# A nanobody against a Bacillus cereus group protein

The nanobody covered a patch of β-strands and neighbouring loops on its target, the group-specific protein from the Bacillus cereus group. This surface mixed aromatic and aliphatic side chains with charged ones.

Target sequence: MTKRMQGTQVIVEGKPSHIRYLPQDDTYEFALEFYHSSWQTVYVNQIPVSIHAWVLLLPKQWEALMKQIEKSGDTLEHANELTIKGWRIKHISATKVIFVPSDIVYHAAQKI

Starting nanobody: QVQLQESGGGLVQPGGSLRLSCAASGFTFSNNDMYWVRQAPEKGLEWVSTILPPDDDTYYKDSVKGRFTVSRDNAKNTLYLQMNSLKPEDAAQYYCATFLIRGTRSTKYRGQGTQVTVSS

Co-folded model of the target and the binder:
């Protein structure tokens, strides 16, 4: 009848479109928003989808990401590409997925 | 430097209306999320409303939904909160706020606030 959703994986690749502060949320103070575009790709169970992704960050995940960006020499304003994976889906619809990541990898910008 | 200055508070009767304004400077107003928060006596800060660029999507605390309307005028660098059907529980100091990323730093800013009093 009703089944638990197991093995649902979300992967986001690309640059964040926005970095959002969430003053209404006691648990996830910040979020990364990704629009589907030629620069960002969202996958649900390894199938590319044309939806927005909101990645909800715990305070420790936010701090870790900030440290990765700082160590790379990039600025927070011009953060480069991320690969983000997670299985904790907070919301999914035809237009949006909201999830909590398990893994965040920052890829430093290549200088031109 | 970032400046946020709220105005438009006052005393109203239950069921009345007020329109709050927030004059902003020192950052690119049109590119940044704007918030209204409030603080009643002996209570912490409480989120009221958010407006997100570029589409001006709006979000509201459940208790004010349908009564309050947030909007912005990018030409005037001004954020607004239209408050209708005011209730005694809406009485608070109201602040506008923003979150800015500059270089390697991120900072939350809010103004000095404007007082809203609702009394019978």
């Amino acid at each position: 009848m009703t089944k638990r959703m197991q093995g649902t994986q979300v992967i986001v690749e690309g640059k964040p479109s926005h970095i959002r502060y969430l003053p209404q949320d006691d648990t996830y103070e910040f979020a990364l928003e990704f629009y589907h575009s030629s620069w960002q790709t969202v996958y649900v169970n390894q199938i590319p989808v044309s939806i927005h992704a909101w990645v909800l960050l715990l305070p420790k995940q936010w701090e870790a990401l900030m440290k990765q960006i700082e160590k790379s020499g990039d600025t927070l304003e011009h953060a480069n590409e991320l690969t983000i994976k997670g299985w904790r889906i907070k919301h999914i619809s035809a237009t949006k997925v909201i999830f909590v990541p398990s893994d965040i990898v920052y890829h430093a910008a290549q200088k031109i | 430097q970032v400046q946020l200055q709220e105005s438009g508070g006052g005393l109203v009767q239950p069921g009345g209306s007020l329109r709050l304004s927030c004059a902003a400077s020192g950052f690119t107003f049109s590119n940044n999320d704007m918030y209204w928060v409030r603080q009643a006596p002996e209570k912490g800060l409480e989120w009221v409303s958010t407006i997100l660029p570029p589409d001006d999507d709006t979000y509201y605390k459940d208790s004010v939904k349908g009564r309050f309307t947030v909007s912005r005028d990018n030409a005037k660098n001004t954020l607004y909160l239209q408050m209708n059907s005011l209730k005694p529980e809406d009485a608070a100091q109201y602040y506008c706020a923003t979150f800015l990323i500059r270089g390697t730093r991120s900072t939350k800013y809010r103004g000095q606030g404007t007082q809203v009093t609702v009394s019978s």

All structures and outcomes here were computed by a predictive model, and none was measured. Residues are numbered sequentially along each chain, without an antibody numbering scheme.

At the start, the binder's D33 and L52 met target R20, while binder Y35, W47, F99 and K108 lay around target Y21, P23 and Q24. Binder I101 and G103 reached the target loop bearing L76 and E77. Each variant was made from the working design, initially this starting sequence.

## CDR3 and CDR1 against the target's loops and strand

With T104V in CDR3, predicted affinity decreased. The threonine had only grazed target L76, yet with valine the model could not place the binder reliably. The edit swapped a hydroxyl for a methyl group, and the contacts did not explain why that mattered.

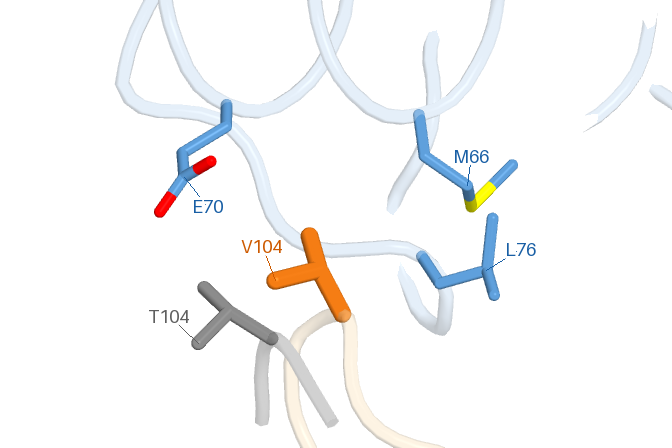
T104V near target M66, E70 and L76, with the old side chain gray, the new one orange and target residues blue. Dashes in these pictures mark polar contacts in a single prediction; only those that persist from model to model count as bonds in the text.

Pairing F99L with T104V, both in CDR3, was predicted to diminish binding. Binder F99 had rested against the rings of target Y21 and F30, and the variant had no dependable pose. Since T104V was unfavorable alone, the loss could not be assigned to leucine.

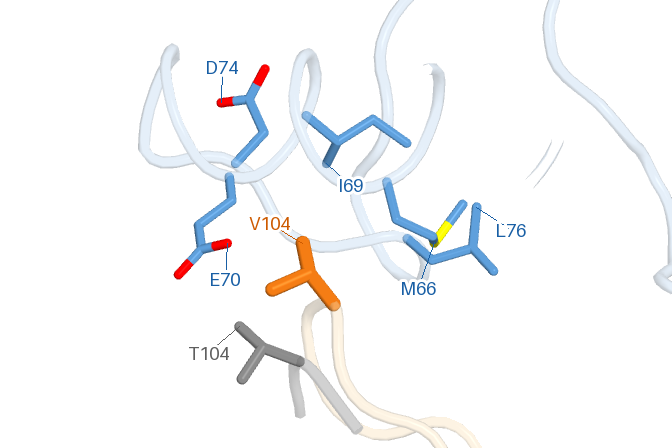
T104V with target M66, I69, E70, D74 and L76.

Y35R in CDR1 with G103R in CDR3 made the nanobody far less likely to bind, by the model. Binder Y35 had lain against target Y21 and P23 and hydrogen-bonded to the Y21 backbone, while the G103 backbone had bonded to target L76 and E77. No convincing complex formed, perhaps because these close contacts left little room for long, charged side chains. The starting sequence remained the working design.

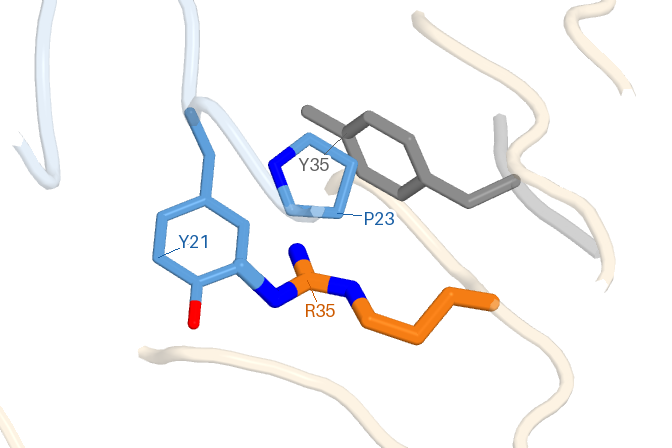
Binder Y35R beside target Y21 and P23.

## CDR2 beside target R20

P53T in CDR2 was predicted to boost binding and entered the working design. Proline had made only marginal contact with target R20, whereas threonine hydrogen-bonded to it through the backbone. Removing the proline ring plausibly let the loop adjust its main chain toward the arginine.

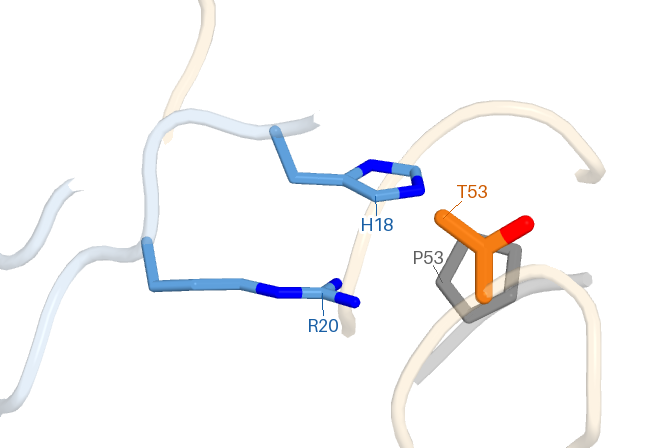
P53T beside target H18 and R20.

T53G left predicted affinity about the same, and threonine was kept. Glycine made the same backbone hydrogen bond to target R20 without any side chain. This suggested that the earlier gain had come mainly from losing proline.

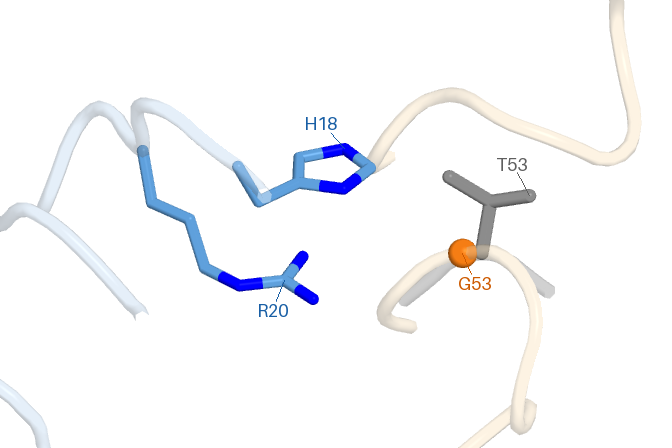
T53G with target H18 and R20.

## The binder loops around the H18–Y21 strand

D33N in CDR1 with I101L in CDR3 sharply decreased predicted affinity. Binder D33 had formed a salt bridge with target R20, and I101 had nestled among target I19, L76 and E77. The variant could not be placed with confidence. Both edits look conservative, but one removed a charge and the other moved a branch point, and either could have been responsible.

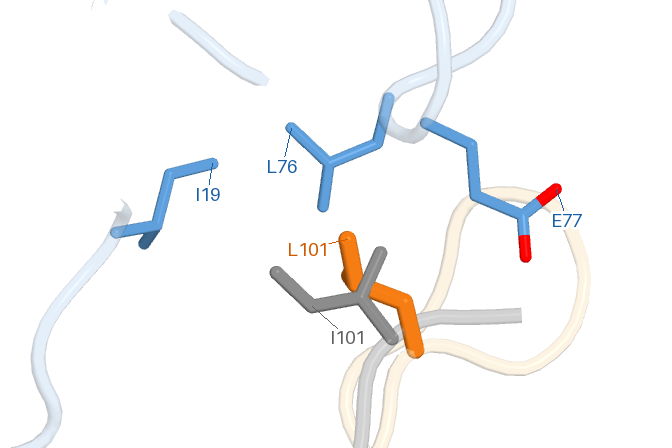
I101L laid onto the earlier design's pose, with target I19, L76 and E77.

The variant carrying P54L in CDR2 and G103Y was predicted to bind much worse. Binder P54 had just brushed H18 and Y35 of the target, while G103 had made backbone hydrogen bonds with target L76 and E77. No reliable pose emerged. As with arginine at 103, added bulk may have kept the backbones apart, though neither glycine replacement was tried alone.

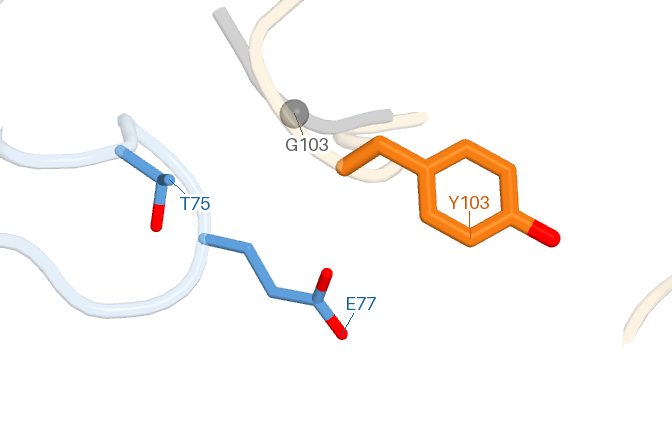
G103Y beside target T75 and E77.

F99Y was predicted to diminish binding. Tyrosine kept the phenylalanine's contacts with target Y21 and F30, but binder L52, over in CDR2, lost its packing against target W54. Accommodating the extra hydroxyl may have shifted how the whole nanobody sat.

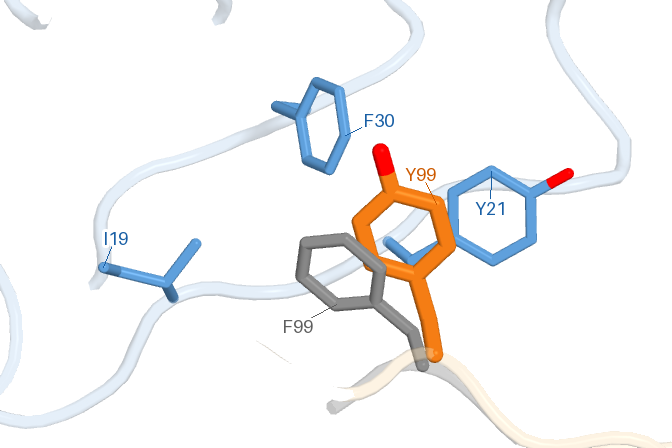
F99Y among target I19, Y21 and F30.

With T53W and the CDR3 edit K108Y, predicted affinity decreased. Tryptophan kept the backbone bond to target R20 and added contact with H18. Tyrosine at 108 still touched target Y21 but could not replace the lysine's salt bridge to E29, and binder L52 again parted from target W54. Those losses may have outweighed the new packing.

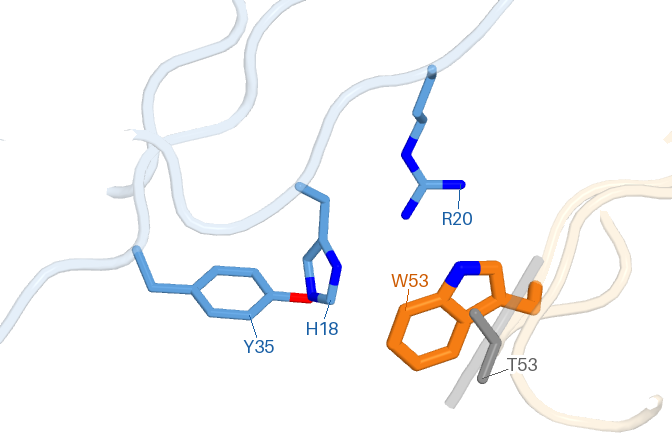
T53W near H18, R20 and Y35 of the target.

D33L and Y35D together in CDR1 left the nanobody far less likely to bind, by the model. They removed both the charge paired with target R20 and the ring lying against Y21 and P23, and the binder found no settled position. An acid at 35 evidently did not stand in for the one lost at 33. The working design still carried only P53T.

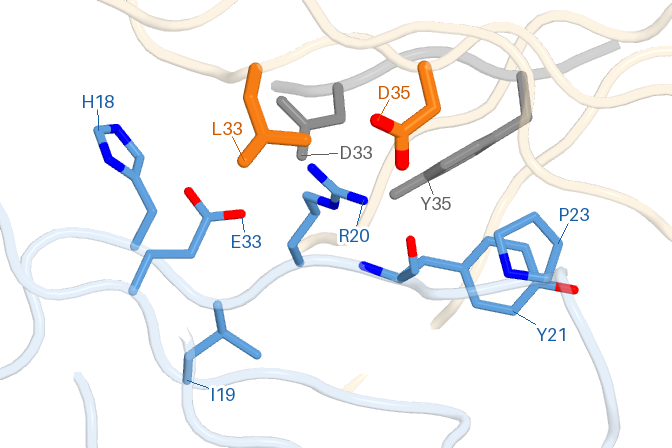
Binder D33L and Y35D with target H18, I19, R20, Y21, P23 and E33.

## CDR3 between target F30 and the helix

Predicted affinity increased with I101Y and S106P in CDR3, and both were carried forward. Tyrosine kept the isoleucine's packing against target I19 and L76, hydrogen-bonded to the I19 backbone, and paired its own backbone with that of E77. Serine had scarcely reached target W62, whereas proline lay against F30, W62 and L76, a hydrophobic cluster that would suit its nonpolar ring.

Their neighbours also engaged the target helix: binder T104 met E70, and binder R105 formed a salt bridge with E63 and leaned on M66. In exchange, binder Y35 lost its hydrogen bond and its contact with target P23, and G103 lost its bond to target E77. Neither edit could be credited alone.

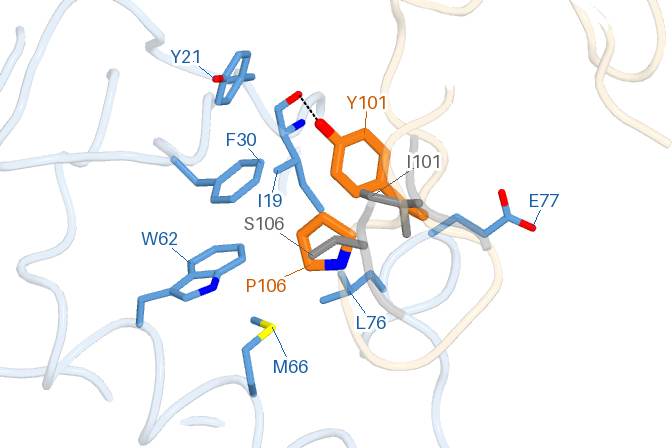
I101Y and S106P among target I19, Y21, F30, W62, M66, L76 and E77.

D33W with P106Y was predicted to diminish binding greatly. The aspartate's salt bridge to target R20 was no longer possible, and a large ring replaced the compact proline at target F30, W62 and L76. The model gave no trustworthy pose, which could have reflected lost charge, crowding or both.

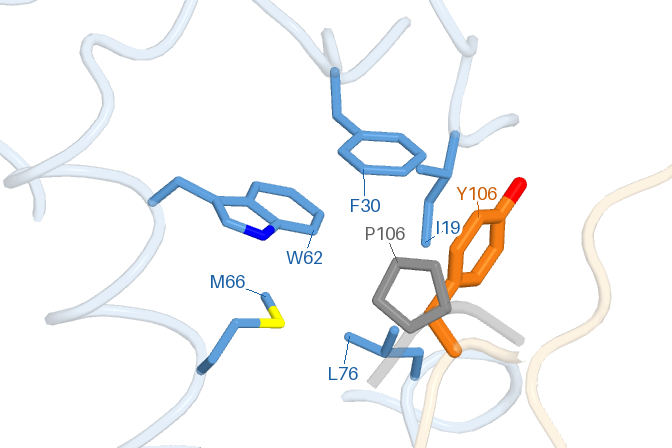
P106Y laid onto the earlier design's pose, with target I19, F30, W62, M66 and L76.

Combining T53Y with T104N caused a large decrease in predicted affinity. Tyrosine retained the backbone bond to target R20 and reached H18, while residue 104 moved from target E70 to T75. Binder Y101 and G103 lost their backbone bonds to target E77 and L76, and R105 left target M66. Binder Y35 and K108 regained contacts around target Y21, apparently too little to offset the loosened CDR3.

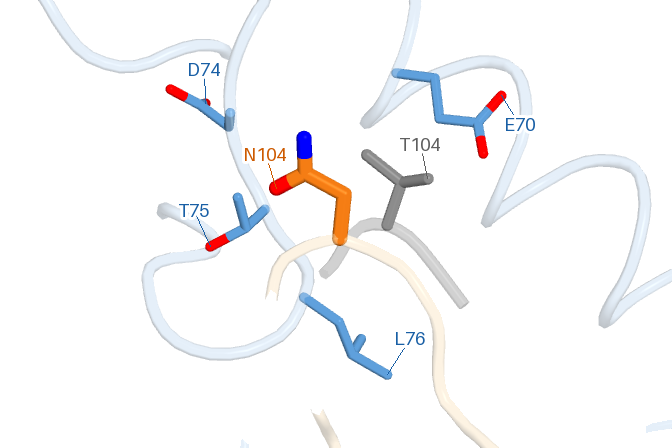
T104N near target E70, D74, T75 and L76.

The T53N and P106A variant was predicted to bind far worse. Asparagine preserved the backbone bond to target R20, but alanine made no lasting contact where proline had met the hydrophobic cluster. Binder R105 let go of target E63 and M66, and Y101 lost its bond to target E77, although binder Y35 and K108 gained some packing. Proline may have braced the loop, but its part was not isolated.

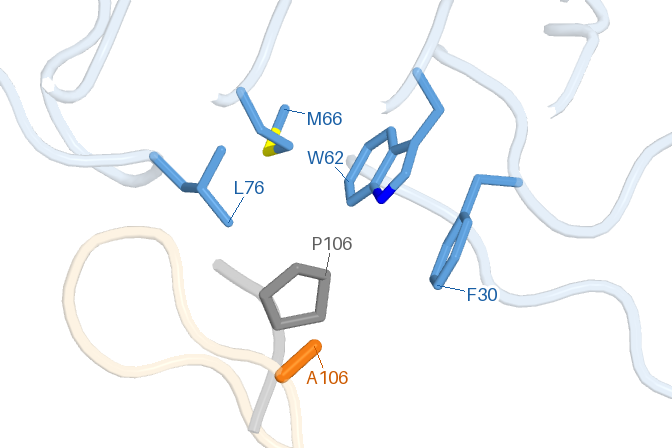
P106A with target F30, W62, M66 and L76.

F99V with T104V made the nanobody more likely to bind, by the model, and both joined the working design. The smaller V99 kept contact with target Y21 but gave up F30, which binder Y101 now touched. V104 sat against target E70 as threonine had, and binder Y35 recovered its hydrogen bond to target Y21 and its contact with P23.

T104V had been unfavorable in the starting design. Either the loop containing Y101 and P106 suited it better, or F99V more than covered its cost.

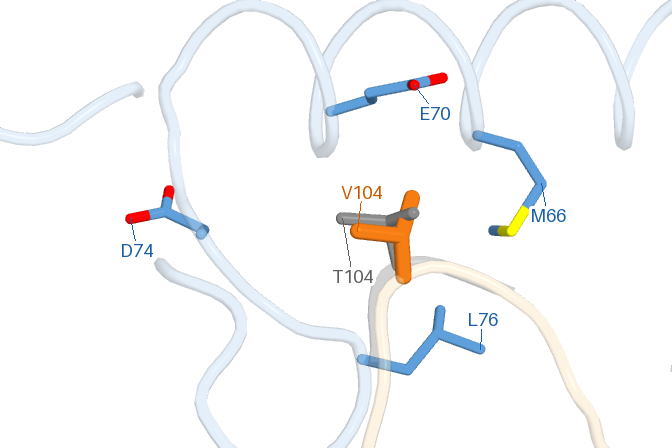
T104V beside target M66, E70, D74 and L76.

After Y101W, predicted affinity decreased steeply. Tryptophan still met target I19 and L76 but lost the tyrosine's contact with F30 and its backbone bond to E77. Binder P106 came away from target L76, and L52 from target R20. New contacts from binder V104 to target I69 and from R105 to target E70 did not compensate. The larger ring probably fitted this space poorly.

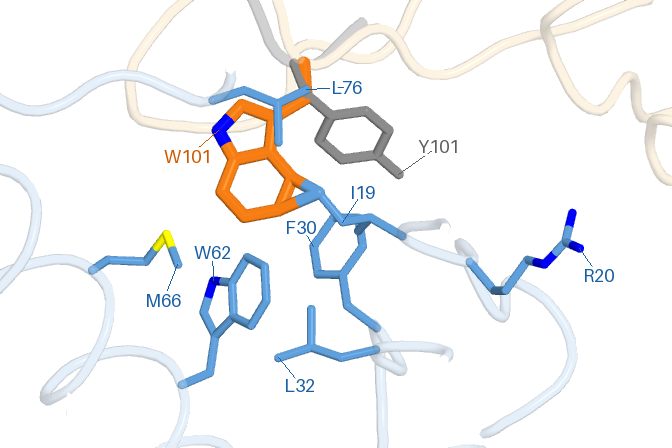
Y101W among target I19, R20, F30, L32, W62, M66 and L76.

L52F with P106T was predicted to bind worse. Phenylalanine kept the leucine's contacts with target R20 and W54, but threonine reached only F30 of the cluster that proline had covered. Binder V104 gained target M66 and I69, while R105 lost target E63 and M66 and Y101 lost its bond to target E77. The same losses had accompanied P106A, again suggesting that proline shaped the loop.

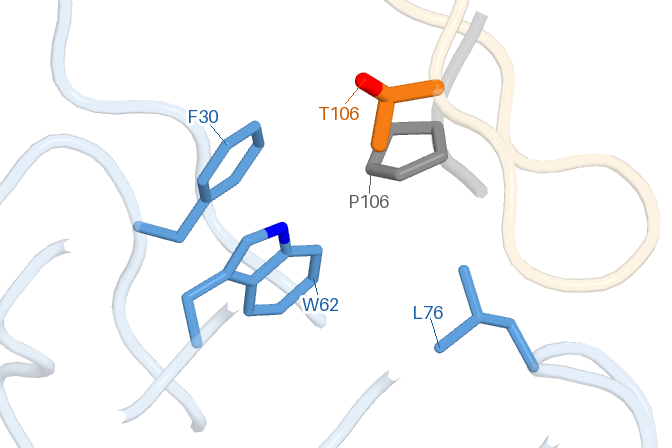
P106T with target F30, W62 and L76.

## CDR1 at target R20, Y21 and P23

Y35F in the binder made no appreciable difference to predicted binding, so tyrosine stayed. Phenylalanine lay against target Y21 and P23 without the hydrogen bond, and binder R105 gained a salt bridge to target E70. The ring seemed to matter more than its hydroxyl.

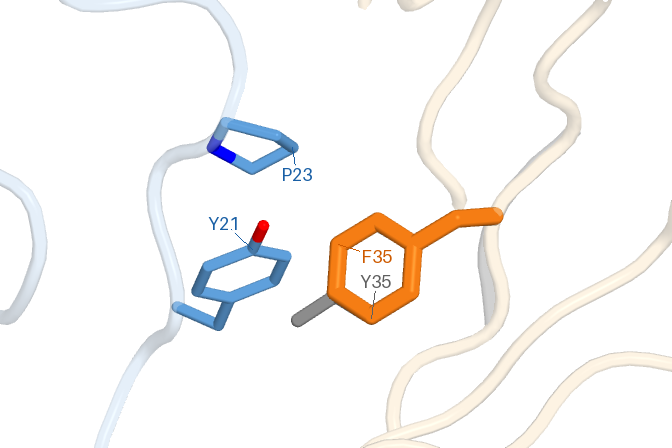
Binder Y35F beside target Y21 and P23.

With D33G and Y35N, the nanobody was much less likely to bind, by the model. Glycine could not pair with target R20, asparagine offered no ring for target Y21 and P23, and the binder's position became uncertain. As with D33L and Y35D, the effects at the two positions could not be separated. Neither edit was kept.

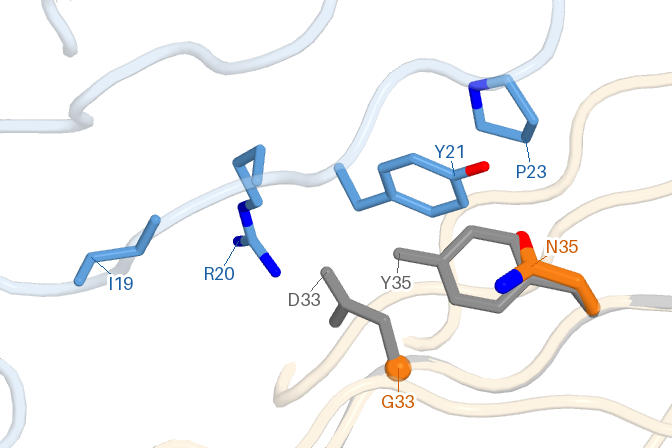
Binder Y35N and D33G laid onto the earlier design's pose, with target I19, R20, Y21 and P23.

## The whole interface

The best design overall carried P53T, F99V, I101Y, T104V and S106P. It was predicted to bind far better than the starting nanobody, and its interface was modelled with confidence.

Final nanobody: QVQLQESGGGLVQPGGSLRLSCAASGFTFSNNDMYWVRQAPEKGLEWVSTILTPDDDTYYKDSVKGRFTVSRDNAKNTLYLQMNSLKPEDAAQYYCATVLYRGVRPTKYRGQGTQVTVSS

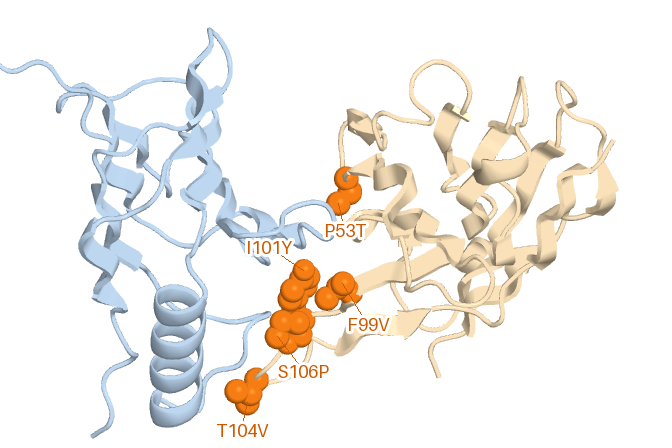
The final complex, with the target pale blue, the binder pale orange and side chains that differ from the start as orange spheres.

Along the target strand, the predictions favored an acid at binder position 33 for target R20, an aromatic ring at 35 for target Y21 and P23, and lysine at 108 for target E29, though much of this evidence came from paired edits. Binder L52 and framework W47 supplied the surrounding packing. Position 53 bonded through its backbone, and threonine and glycine served about equally.

In CDR3, they favored tyrosine at 101 together with proline at 106 against the target's hydrophobic I19, F30, W62 and L76. Glycine at 103 lay close to the target backbone, and arginine at 105 paired with target E63. Valines at 99 and 104 were favored as a pair in that loop.

The predictions argued against proline at 53, tryptophan at 101 and, in the earlier loop, tyrosine at 99 or valine alone at 104. Every variant that removed the charge at 33, the ring at 35, the glycine at 103 or the proline at 106 was also predicted to bind worse, although each carried a second edit.